The chemistry of this site pulls two ways. Part of it is greasy and rewards side chains that hide from water. Right beside that lie charged and polar groups, plus stretches of exposed backbone that want hydrogen-bonding partners. A small binder has to satisfy all of these at once.

The target is the regulatory subunit of the short-form ATP phosphoribosyltransferase, HisG(S)Z, from Campylobacteraceae. The enzyme family catalyzes the first step of histidine biosynthesis.

Target sequence: MEFKNFDGKVYEHEIPIGSRLYFGKIATLKRDIENLASKILLENGFQEIATPYFSYHQHLSVSPTQLLRFSDHANNQVSLRADSTVDVVRIVLRRLKDTEPKRWFYIQPVFKYPSSEFYQIGAELIGETDLAISVKMVKNLFDKLGLKPHLQISHIEIPRIVCRLLNLPISIFEHGEIEKILNQKEEWLKKLAFVNSVKEIDEIYSIVPDELKEPLSEIKRVAELSQCENLRIVPLYYSKMRYYDKLFFRFLSGNDILSGGGNYEIDGIKSSGFGVYVDALLENLKDKNI

The binder is an 84-residue minibinder.

Starting binder: MTLIEKVKKDRERNFTNEELIEAIGALVVEAKIKAGSTGVSFEELEEFEKRFEEAIKEYKEDNTDSEYLWKLFDVIYDRVFGRV

Modelled complex:
Amino acid sequence: MEFKNFDGKVYEHEIPIGSRLYFGKIATLKRDIENLASKILLENGFQEIATPYFSYHQHLSVSPTQLLRFSDHANNQVSLRADSTVDVVRIVLRRLKDTEPKRWFYIQPVFKYPSSEFYQIGAELIGETDLAISVKMVKNLFDKLGLKPHLQISHIEIPRIVCRLLNLPISIFEHGEIEKILNQKEEWLKKLAFVNSVKEIDEIYSIVPDELKEPLSEIKRVAELSQCENLRIVPLYYSKMRYYDKLFFRFLSGNDILSGGGNYEIDGIKSSGFGVYVDALLENLKDKNI
Amino acid sequence: MTLIEKVKKDRERNFTNEELIEAIGALVVEAKIKAGSTGVSFEELEEFEKRFEEAIKEYKEDNTDSEYLWKLFDVIYDRVFGRV
Repeated sequence: MEFKNFDGKVYEHEIPIGSRLYFGKIATLKRDIENLASKILLENGFQEIATPYFSYHQHLSVSPTQLLRFSDHANNQVSLRADSTVDVVRIVLRRLKDTEPKRWFYIQPVFKYPSSEFYQIGAELIGETDLAISVKMVKNLFDKLGLKPHLQISHIEIPRIVCRLLNLPISIFEHGEIEKILNQKEEWLKKLAFVNSVKEIDEIYSIVPDELKEPLSEIKRVAELSQCENLRIVPLYYSKMRYYDKLFFRFLSGNDILSGGGNYEIDGIKSSGFGVYVDALLENLKDKNI
Repeated sequence: MTLIEKVKKDRERNFTNEELIEAIGALVVEAKIKAGSTGVSFEELEEFEKRFEEAIKEYKEDNTDSEYLWKLFDVIYDRVFGRV
């Protein structure tokens, strides 16, 4: 007997696009990754939290077009969780404010329109802005998994400062119009665009406008403390993410983003956090003897 | 019109080696910004950077291969602005 969907069709894969199935060796590997990450996070003073699948506040960090939305019994808009950070921080600050740990982690999926689901290991360091702590923990996880991804470090304020100094709209960075930036006459800007390393930050430091020196120093500090050999500094990287506002990092392997994090401010509290993208890790580890 | 756009549209090869190197540099920066999400892979970016550094060295040594510069521009352009 063959069962048909509402439209009378039989879908050969039986799983909606973007949804996930884990079984056998892959499910074991997923559990092993999650257990390892939990151990590292617990050893670093984190406590675990599991937030509801349903939320009223996802619009604070995620575009409404990406939300799986519906109405509750009182006609309020509800969505499935598409991003954990805002919900975790709000719950901690409003419900758990008497707890001593400021460090919380979670291992839980997020859901995005139309039928996508993603497993993440997330960590929030509420009231702590030192991103080097996050970078070192994620690097430690990858070292234990036998992965050597590239670390990108950027600072979201640098494109904003450049636009302000040159009287240009931030939409140039939002739309990826980098050649318009490179057409500016300023020699320091051309040199900034090619910076990859701490050494190159040092080489341009004296010629950049003073407003850029603090963000560059912040990048340099995290880069040096990371002790990551596969490091890339990308000063002109800009992201329209709703909450990262200063330092930003990603761990990259090929075309995969394995992890990302940064500084943010939610409910007036300056914090830092990161995510590790379990599905990308599974893809990078499935053929290894680990 | 940007230098990248001018070079792309030039069917007569009216640009100097210095202008080609400048355009390739702009493409490398574009690739660097786009690497790691959609489009350019990190391995591709490393190869582009290596080839660009070699081209600069050859230009400084007065040993530039203009045909190579045009091919390099086209390869990077297609990866940055073309189909994946």

On the target, Ile178, Leu182, Ala193, Phe194, Val234 and Leu236 form the greasy part, while Glu179, His150, Asn196 and Arg232 supply the polar and charged groups. The binder meets them with the start of helix 1, one face of helix 2, the loop after it, and helix 3. Both the structures and the outcomes below are computed, and no experiment has yet tested them.

Each trial is compared with the reference, the best design so far.

### Trial 1: Glu49Asp

Would a Glu49Asp variant outcompete the reference for the target? Glu49 sits on helix 3, where it hydrogen-bonds to the target's Asn196 and forms a salt bridge with its Arg232.

Yes, plausibly it would, so Asp49 joins the reference. The shorter acid keeps both contacts. Nearby, the binder's Val29 now also reaches the target's Ile178, and Lys32 shifts some of its hydrogen bonds. Keeping the negative charge opposite Arg232 makes sense, but the contacts don't clearly show why the shorter side chain is better.

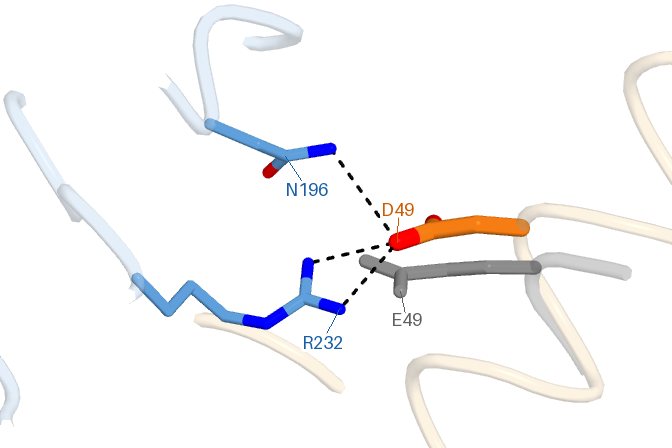
Glu49Asp, with the old side chain in gray, the new one in orange, and the target's Asn196 and Arg232 in blue. Throughout, dashed lines are the polar contacts of just the one model drawn; the discussion ignores those that don't recur across predictions.

### Trial 2: Glu43Leu

Is Glu43Leu affinity-enhancing, affinity-reducing or affinity-neutral? Glu43, on helix 3, rests against the target's His150.

Affinity-reducing, by prediction, and the reference keeps Glu43. Leu43 hardly meets His150 at all. A likely reason is that a greasy side chain is a poor replacement for a charged one beside a polar histidine.

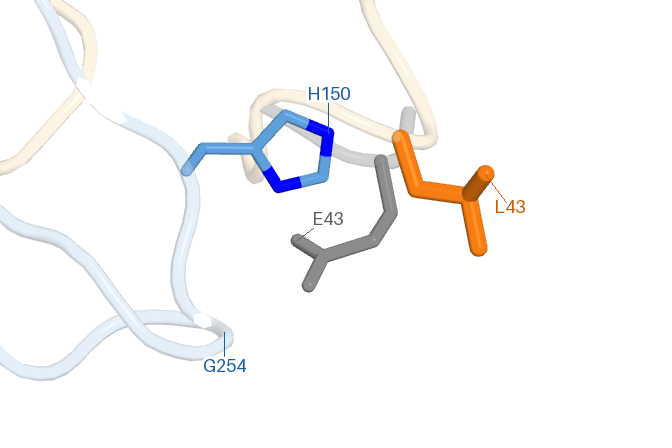
Glu43Leu beside the target's His150 and Gly254.

### Trial 3: Phe52Lys

Does Phe52Lys gain or lose affinity for the target compared with the reference? Phe52, on helix 3, stacks its bulk against the target's Phe194.

Neither: predicted affinity is conserved, and the reference stays put. Lys52 mostly lets go of Phe194, and helix 1 loses a backbone hydrogen bond to the target's Glu179. In exchange, Phe42 reaches Val234, and the side chain of Glu43 hydrogen-bonds to the backbone of Gly254. These gains may offset the lost aromatic contact.

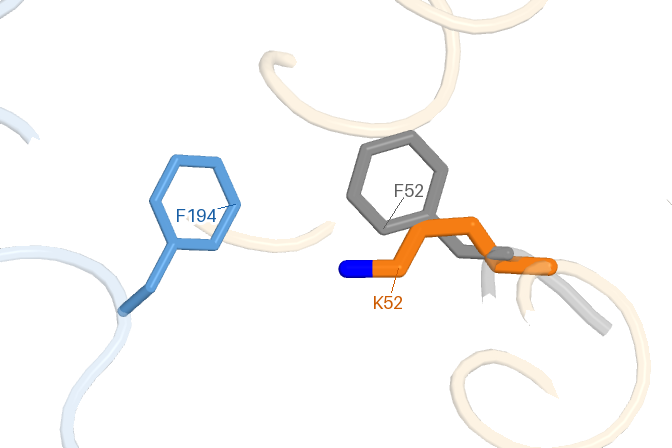
Phe52Lys near the target's Phe194.

### Trial 4: Thr2Asn with Gly36Leu

Could Thr2Asn and Gly36Leu, made together, weaken the interaction? Thr2, near the binder's start, hydrogen-bonds to the target's Glu179 and rests against it. Gly36, in the loop between helices 2 and 3, only grazes Leu252 and Asn255.

Yes, the pair likely weakens it, and neither swap is kept. Leu36 does gain broad contact with the target's Arg250, Leu252, Asn255 and Ile257. But Asn2 loses its hydrogen bond to Glu179, and the neighboring Leu3 and Ile4 lose theirs too. The new greasy contact apparently doesn't pay for that, though the trial can't say which swap does the harm.

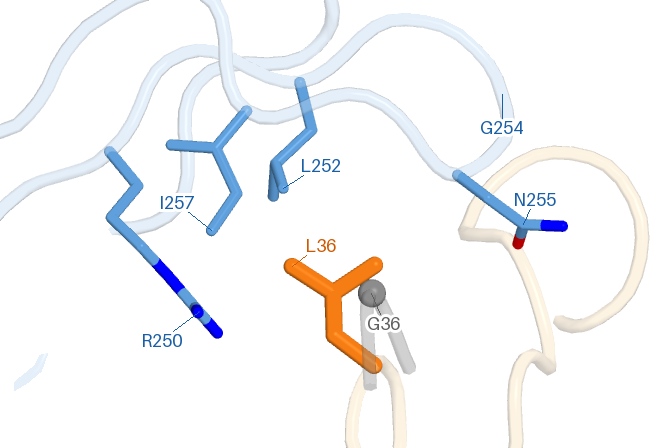
Gly36Leu among the target's Arg250, Leu252, Gly254, Asn255 and Ile257.

### Trial 5: Glu30Gln

Does Glu30Gln sacrifice binding strength? Glu30, on helix 2, lies against the target's Ile178.

No, predicted strength improves, and Gln30 enters the reference. Its side chain stays on Ile178 and adds a hydrogen bond to the backbone of Gly176. The neutral amide is nearly the same size as the acid it replaces, so it probably gains this polar contact without disturbing the fit.

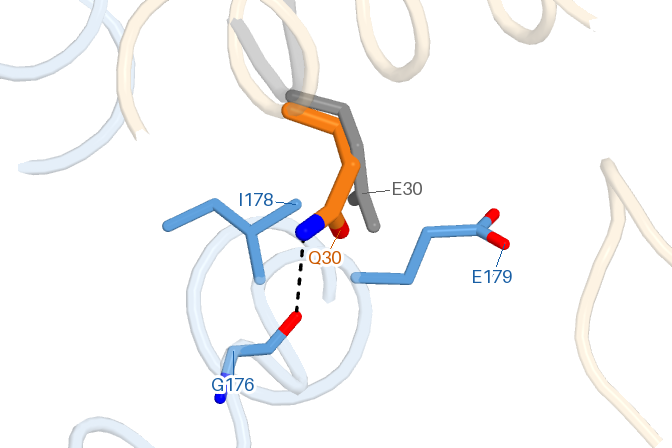
Glu30Gln with the target's Gly176, Ile178 and Glu179.

### Trial 6: Gly39Thr

Would a Gly39Thr variant outcompete the reference? Gly39 is in the loop before helix 3 and just brushes the target's Asn255.

No, plausibly it would lose, and Gly39 stays. Thr39 has no steady contact with the target. Glycine is the most flexible residue, so a bulkier one may strain the loop.

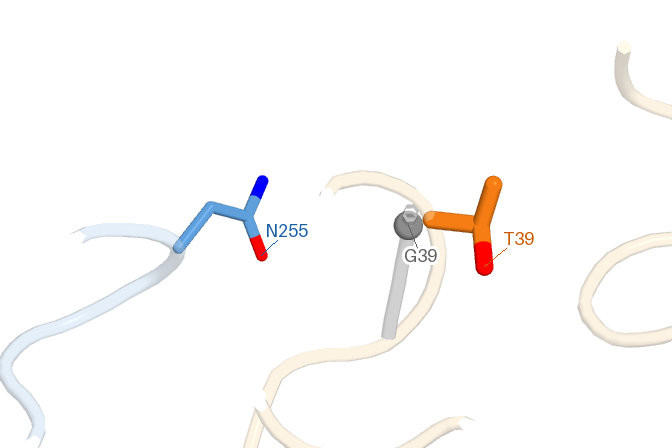
Gly39Thr near the target's Asn255.

### Trial 7: Phe42Val with Asp49Tyr

How would you class Phe42Val plus Asp49Tyr: enhancing, reducing or neutral for affinity? Phe42, at the start of helix 3, covers the target's His150, Gln152, Arg232 and Leu252. Asp49 holds its salt bridge with Arg232.

Affinity-neutral, by prediction, so the reference doesn't change. Val42 keeps His150 and Leu252 but gives up Gln152 and Arg232. Tyr49 has no charge to offer Arg232, yet it lies against both Arg232 and Asn196, and Glu46 picks up a salt bridge with Arg232. That replacement salt bridge may help to explain the even result, but the two swaps can't be judged separately.

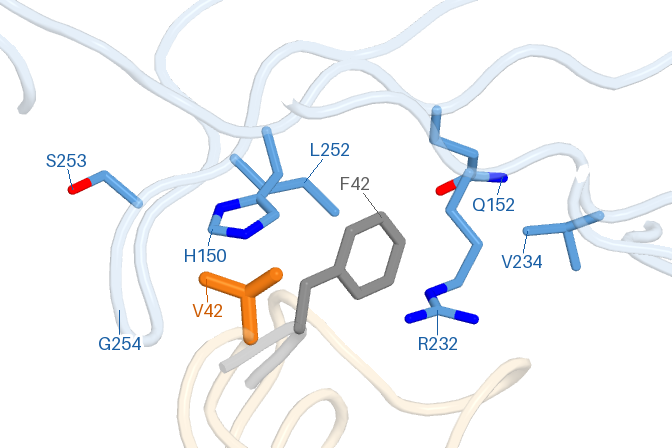
Phe42Val, with the target's His150, Gln152, Arg232, Val234, Leu252, Ser253 and Gly254.

### Trial 8: Gln30Pro

Does Gln30Pro gain or lose affinity for the target compared with the reference? Gln30 is the helix 2 residue that hydrogen-bonds to the backbone of Gly176 and covers Ile178.

It loses affinity, and by a large predicted margin, so Gln30 remains. Pro30 has only slight contact with the target's Leu182. The hydrogen bonds from Thr2, Leu3 and Ile4 to Glu179 vanish as well. Proline tends to disrupt helices, which would fit damage spreading this far.

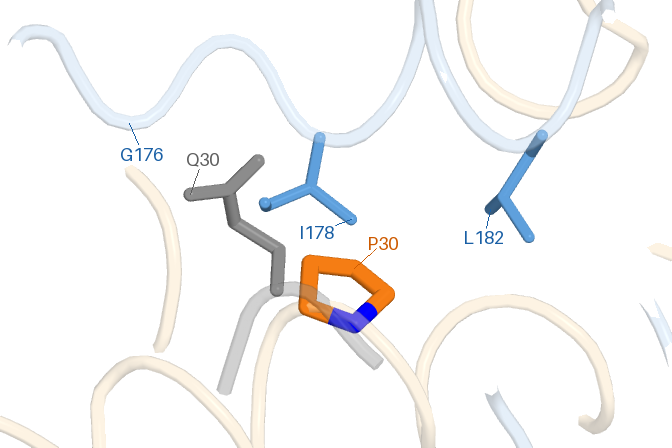
Gln30Pro with the target's Gly176, Ile178 and Leu182.

### Trial 9: Val40Leu

Could Val40Leu weaken the interaction with the target? Val40, in the loop before helix 3, has only marginal contact with Asn255.

Yes, it likely weakens it, and Val40 stays. Leu40 touches Asn255 no more than valine does, while Leu45 loses its contact with the target's Arg232. The extra bulk may shift helix 3 slightly, but the contacts give only a faint hint of that.

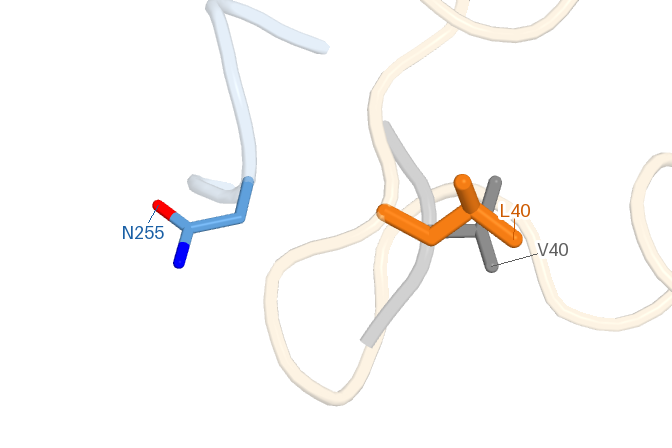
Val40Leu near the target's Asn255.

### Trial 10: Glu47Lys

Does Glu47Lys sacrifice binding strength? Glu47 is on helix 3 but has no steady contact with the target.

No, predicted strength is preserved, and the reference is unchanged. Lys47 makes no steady contact either. Even a full reversal of charge seems to matter little this far from the interface.

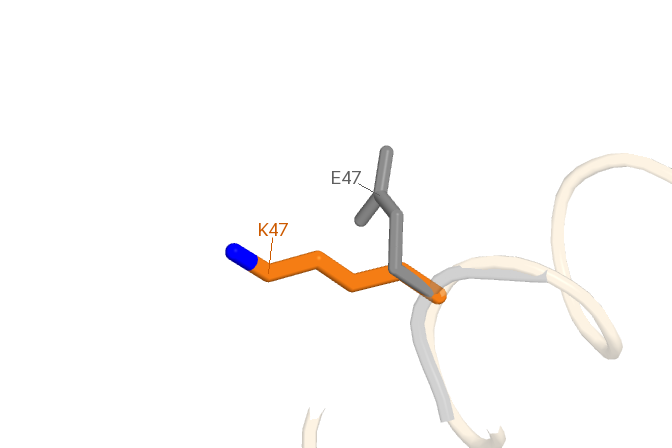
Glu47Lys, with no target residue close enough to be drawn.

### Trial 11: Glu46Ala

Would a Glu46Ala variant outcompete the reference for the target? Glu46, on helix 3, hydrogen-bonds to the target's His150.

Plausibly not; the two look evenly matched, and Glu46 stays. Ala46 can't make that hydrogen bond and only skims Arg232. Elsewhere, the backbone of Gly39 gains a hydrogen bond to Asn255, which may make up for the loss.

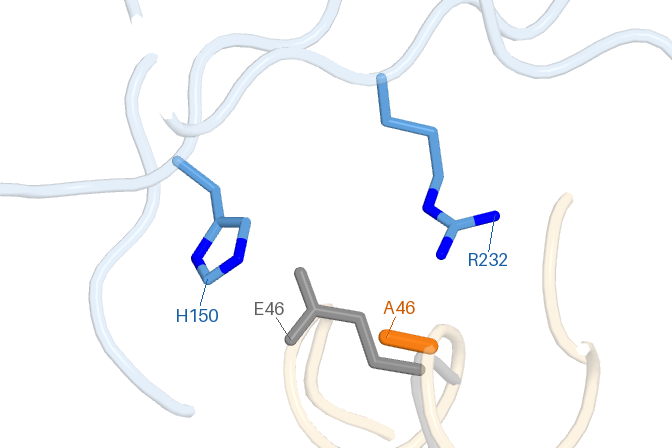
Glu46Ala near the target's His150 and Arg232.

### Trial 12: Ala35Val

Is Ala35Val affinity-enhancing, affinity-reducing or affinity-neutral? Ala35, just after helix 2, uses its backbone to hydrogen-bond to the target's Arg250.

Affinity-neutral, by prediction, and Ala35 is retained. Val35 makes the same hydrogen bond. Since the backbone does the work, a slightly larger side chain probably changes little.

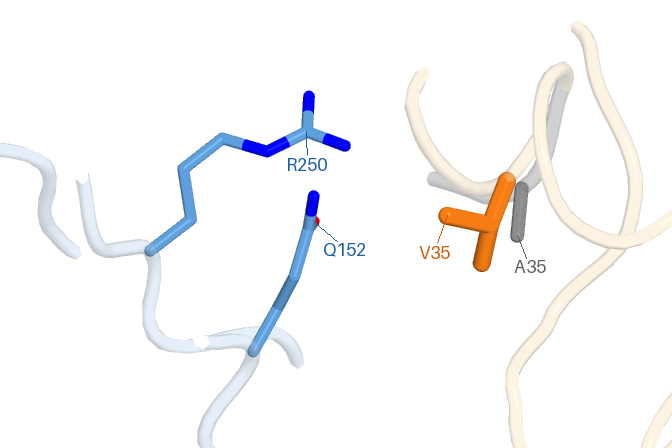
Ala35Val near the target's Gln152 and Arg250.

### Trial 13: Glu43Leu again

Does Glu43Leu gain or lose affinity now that the reference carries Gln30? Glu43 still rests against the target's His150.

It loses affinity, by prediction, and Glu43 stays. Leu43 again slips almost entirely off His150. The same inference holds as before: this polar spot suits the acid better than a greasy side chain.

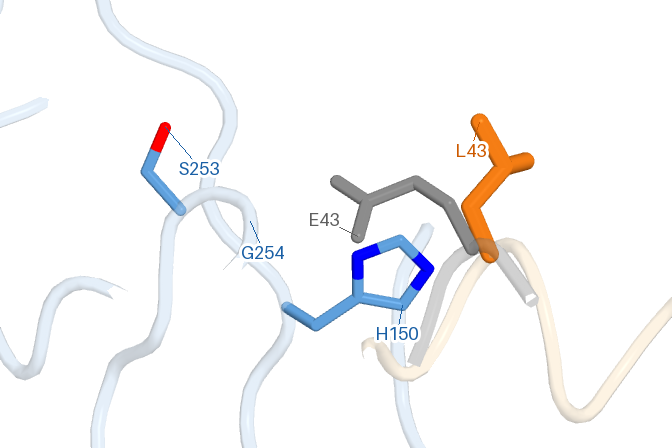
Glu43Leu beside the target's His150, Ser253 and Gly254.

### Trial 14: Thr2Asn with Ser37Trp

Could Thr2Asn and Ser37Trp together weaken the interaction? Thr2 hydrogen-bonds to the target's Glu179, and Ser37, in the loop after helix 2, scarcely meets Arg250.

Yes, it likely weakens it, and greatly; neither swap is kept. Trp37 stacks on the target's Tyr237 and hydrogen-bonds to it. Against that, Asn2 loses the bond to Glu179, Leu45 loses Arg232, and the binder's Glu53 ends up near the target's Glu200, where like charges repel. Fitting in the large tryptophan may cost more than its contacts return, but the pair leaves the blame unsettled.

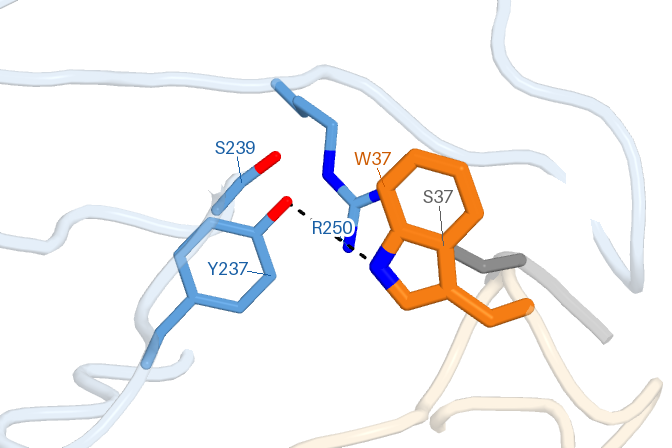
Ser37Trp with the target's Tyr237, Ser239 and Arg250.

### Trial 15: Gly25Val

Does Gly25Val sacrifice binding strength? Gly25, on helix 2, passes close to the target's Phe194 with little real contact.

Yes, a great deal of predicted strength is sacrificed, and Gly25 stays. Val25 does press against Phe194, but Phe52 loses that same residue and Leu45 loses Arg232. The likely reason is size: the added bulk seems to push other contacts away.

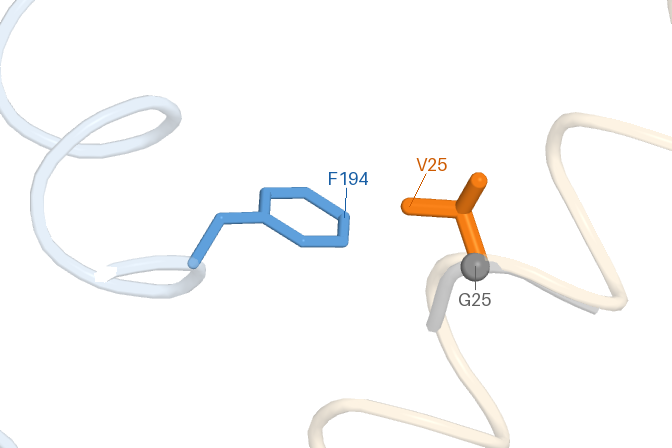
Gly25Val against the target's Phe194.

### Trial 16: Glu46Asp with Asp49Glu

Would a variant with Glu46Asp and Asp49Glu outcompete the reference? Glu46 hydrogen-bonds to the target's His150, and Asp49 forms a salt bridge with Arg232.

Plausibly not; they look evenly matched, and the reference stands. Asp46 trades His150 for a salt bridge with Arg232. Glu49 keeps that salt bridge and hydrogen-bonds to Asn196. Both positions remain acidic near Arg232, which may be why so little changes overall.

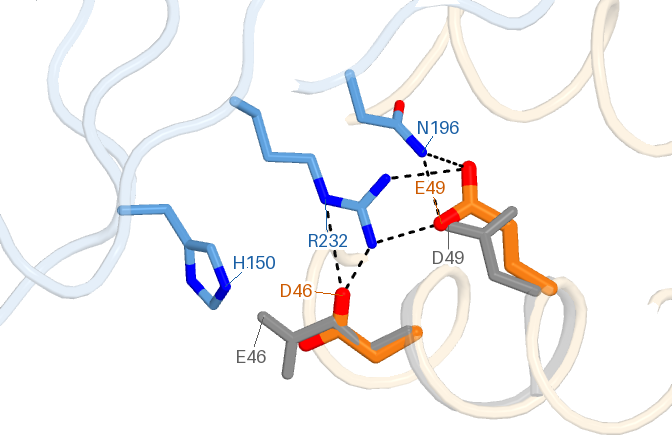
Glu46Asp and Asp49Glu with the target's His150, Asn196 and Arg232.

### Trial 17: Ile4Val with Lys32Gln

Are Ile4Val and Lys32Gln, taken together, enhancing, reducing or neutral for affinity? Ile4, on helix 1, rests on the target's Glu179 and hydrogen-bonds to it through its backbone. Lys32, on helix 2, hydrogen-bonds to Asn196 and to the backbone of Ala193 and Val195, and lies against Val234.

Affinity-enhancing, by prediction, and both swaps enter the reference. Val4 repeats the contacts of Ile4. Gln32 keeps Val195 and Val234, drops Ala193 and Asn196, and gains a hydrogen bond to Arg232. A neutral side chain probably sits more easily than lysine beside that positive arginine, though the trial doesn't separate the two swaps.

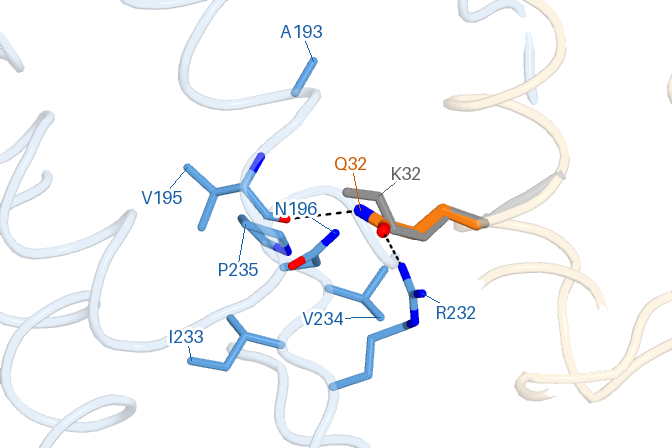
Lys32Gln among the target's Ala193, Val195, Asn196, Arg232, Ile233, Val234 and Pro235.

### What this target wants from a binder

The overall best design is the one from trial 17, which carries Val4, Gln30, Gln32 and Asp49. It is predicted to bind far better than the starting design.

Final binder: MTLVEKVKKDRERNFTNEELIEAIGALVVQAQIKAGSTGVSFEELEEFDKRFEEAIKEYKEDNTDSEYLWKLFDVIYDRVFGRV

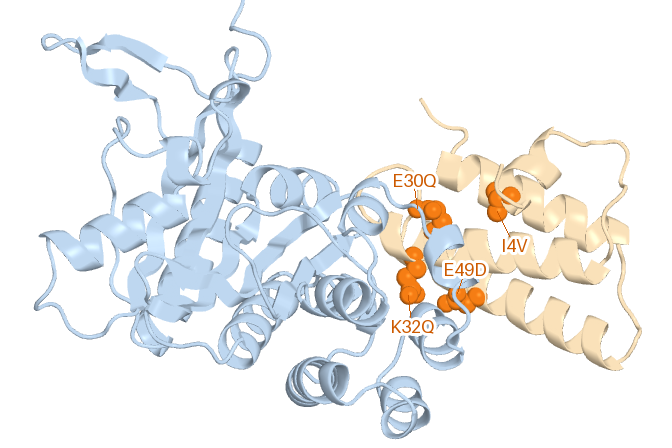
The whole final complex, with the target in pale blue, the binder in pale orange, and the side chains that differ from the start as orange spheres.

The predictions favor a helix 2 that is greasy where it meets Ile178, Leu182 and Phe194, through Val29 and Ile33, and polar but neutral at its edges. Gln30 is the clearest case, since it beats glutamate on its own. Gln32 looks good too, but it arrived together with Val4. Proline at position 30 is strongly disfavored.

On helix 3, position 43 should stay glutamate, as leucine loses there twice. An acid at 49 suits Arg232, and aspartate beats glutamate when swapped alone, although paired changes there break even. Positions 46 and 52 tolerate change, and 47 lies outside the interface.

Near the binder's start, Thr2 and the backbone of residues 3 and 4 hold Glu179. Asn2 appears only in losing pairs, so keeping threonine is the cautious choice.

Finally, be wary of adding bulk to gain contact. Gly25 and Gly39 are best left as glycine and Val40 as valine, and larger residues at 36 and 37 appear only in pairs that lose. Position 35 is more forgiving, since its contact comes from the backbone.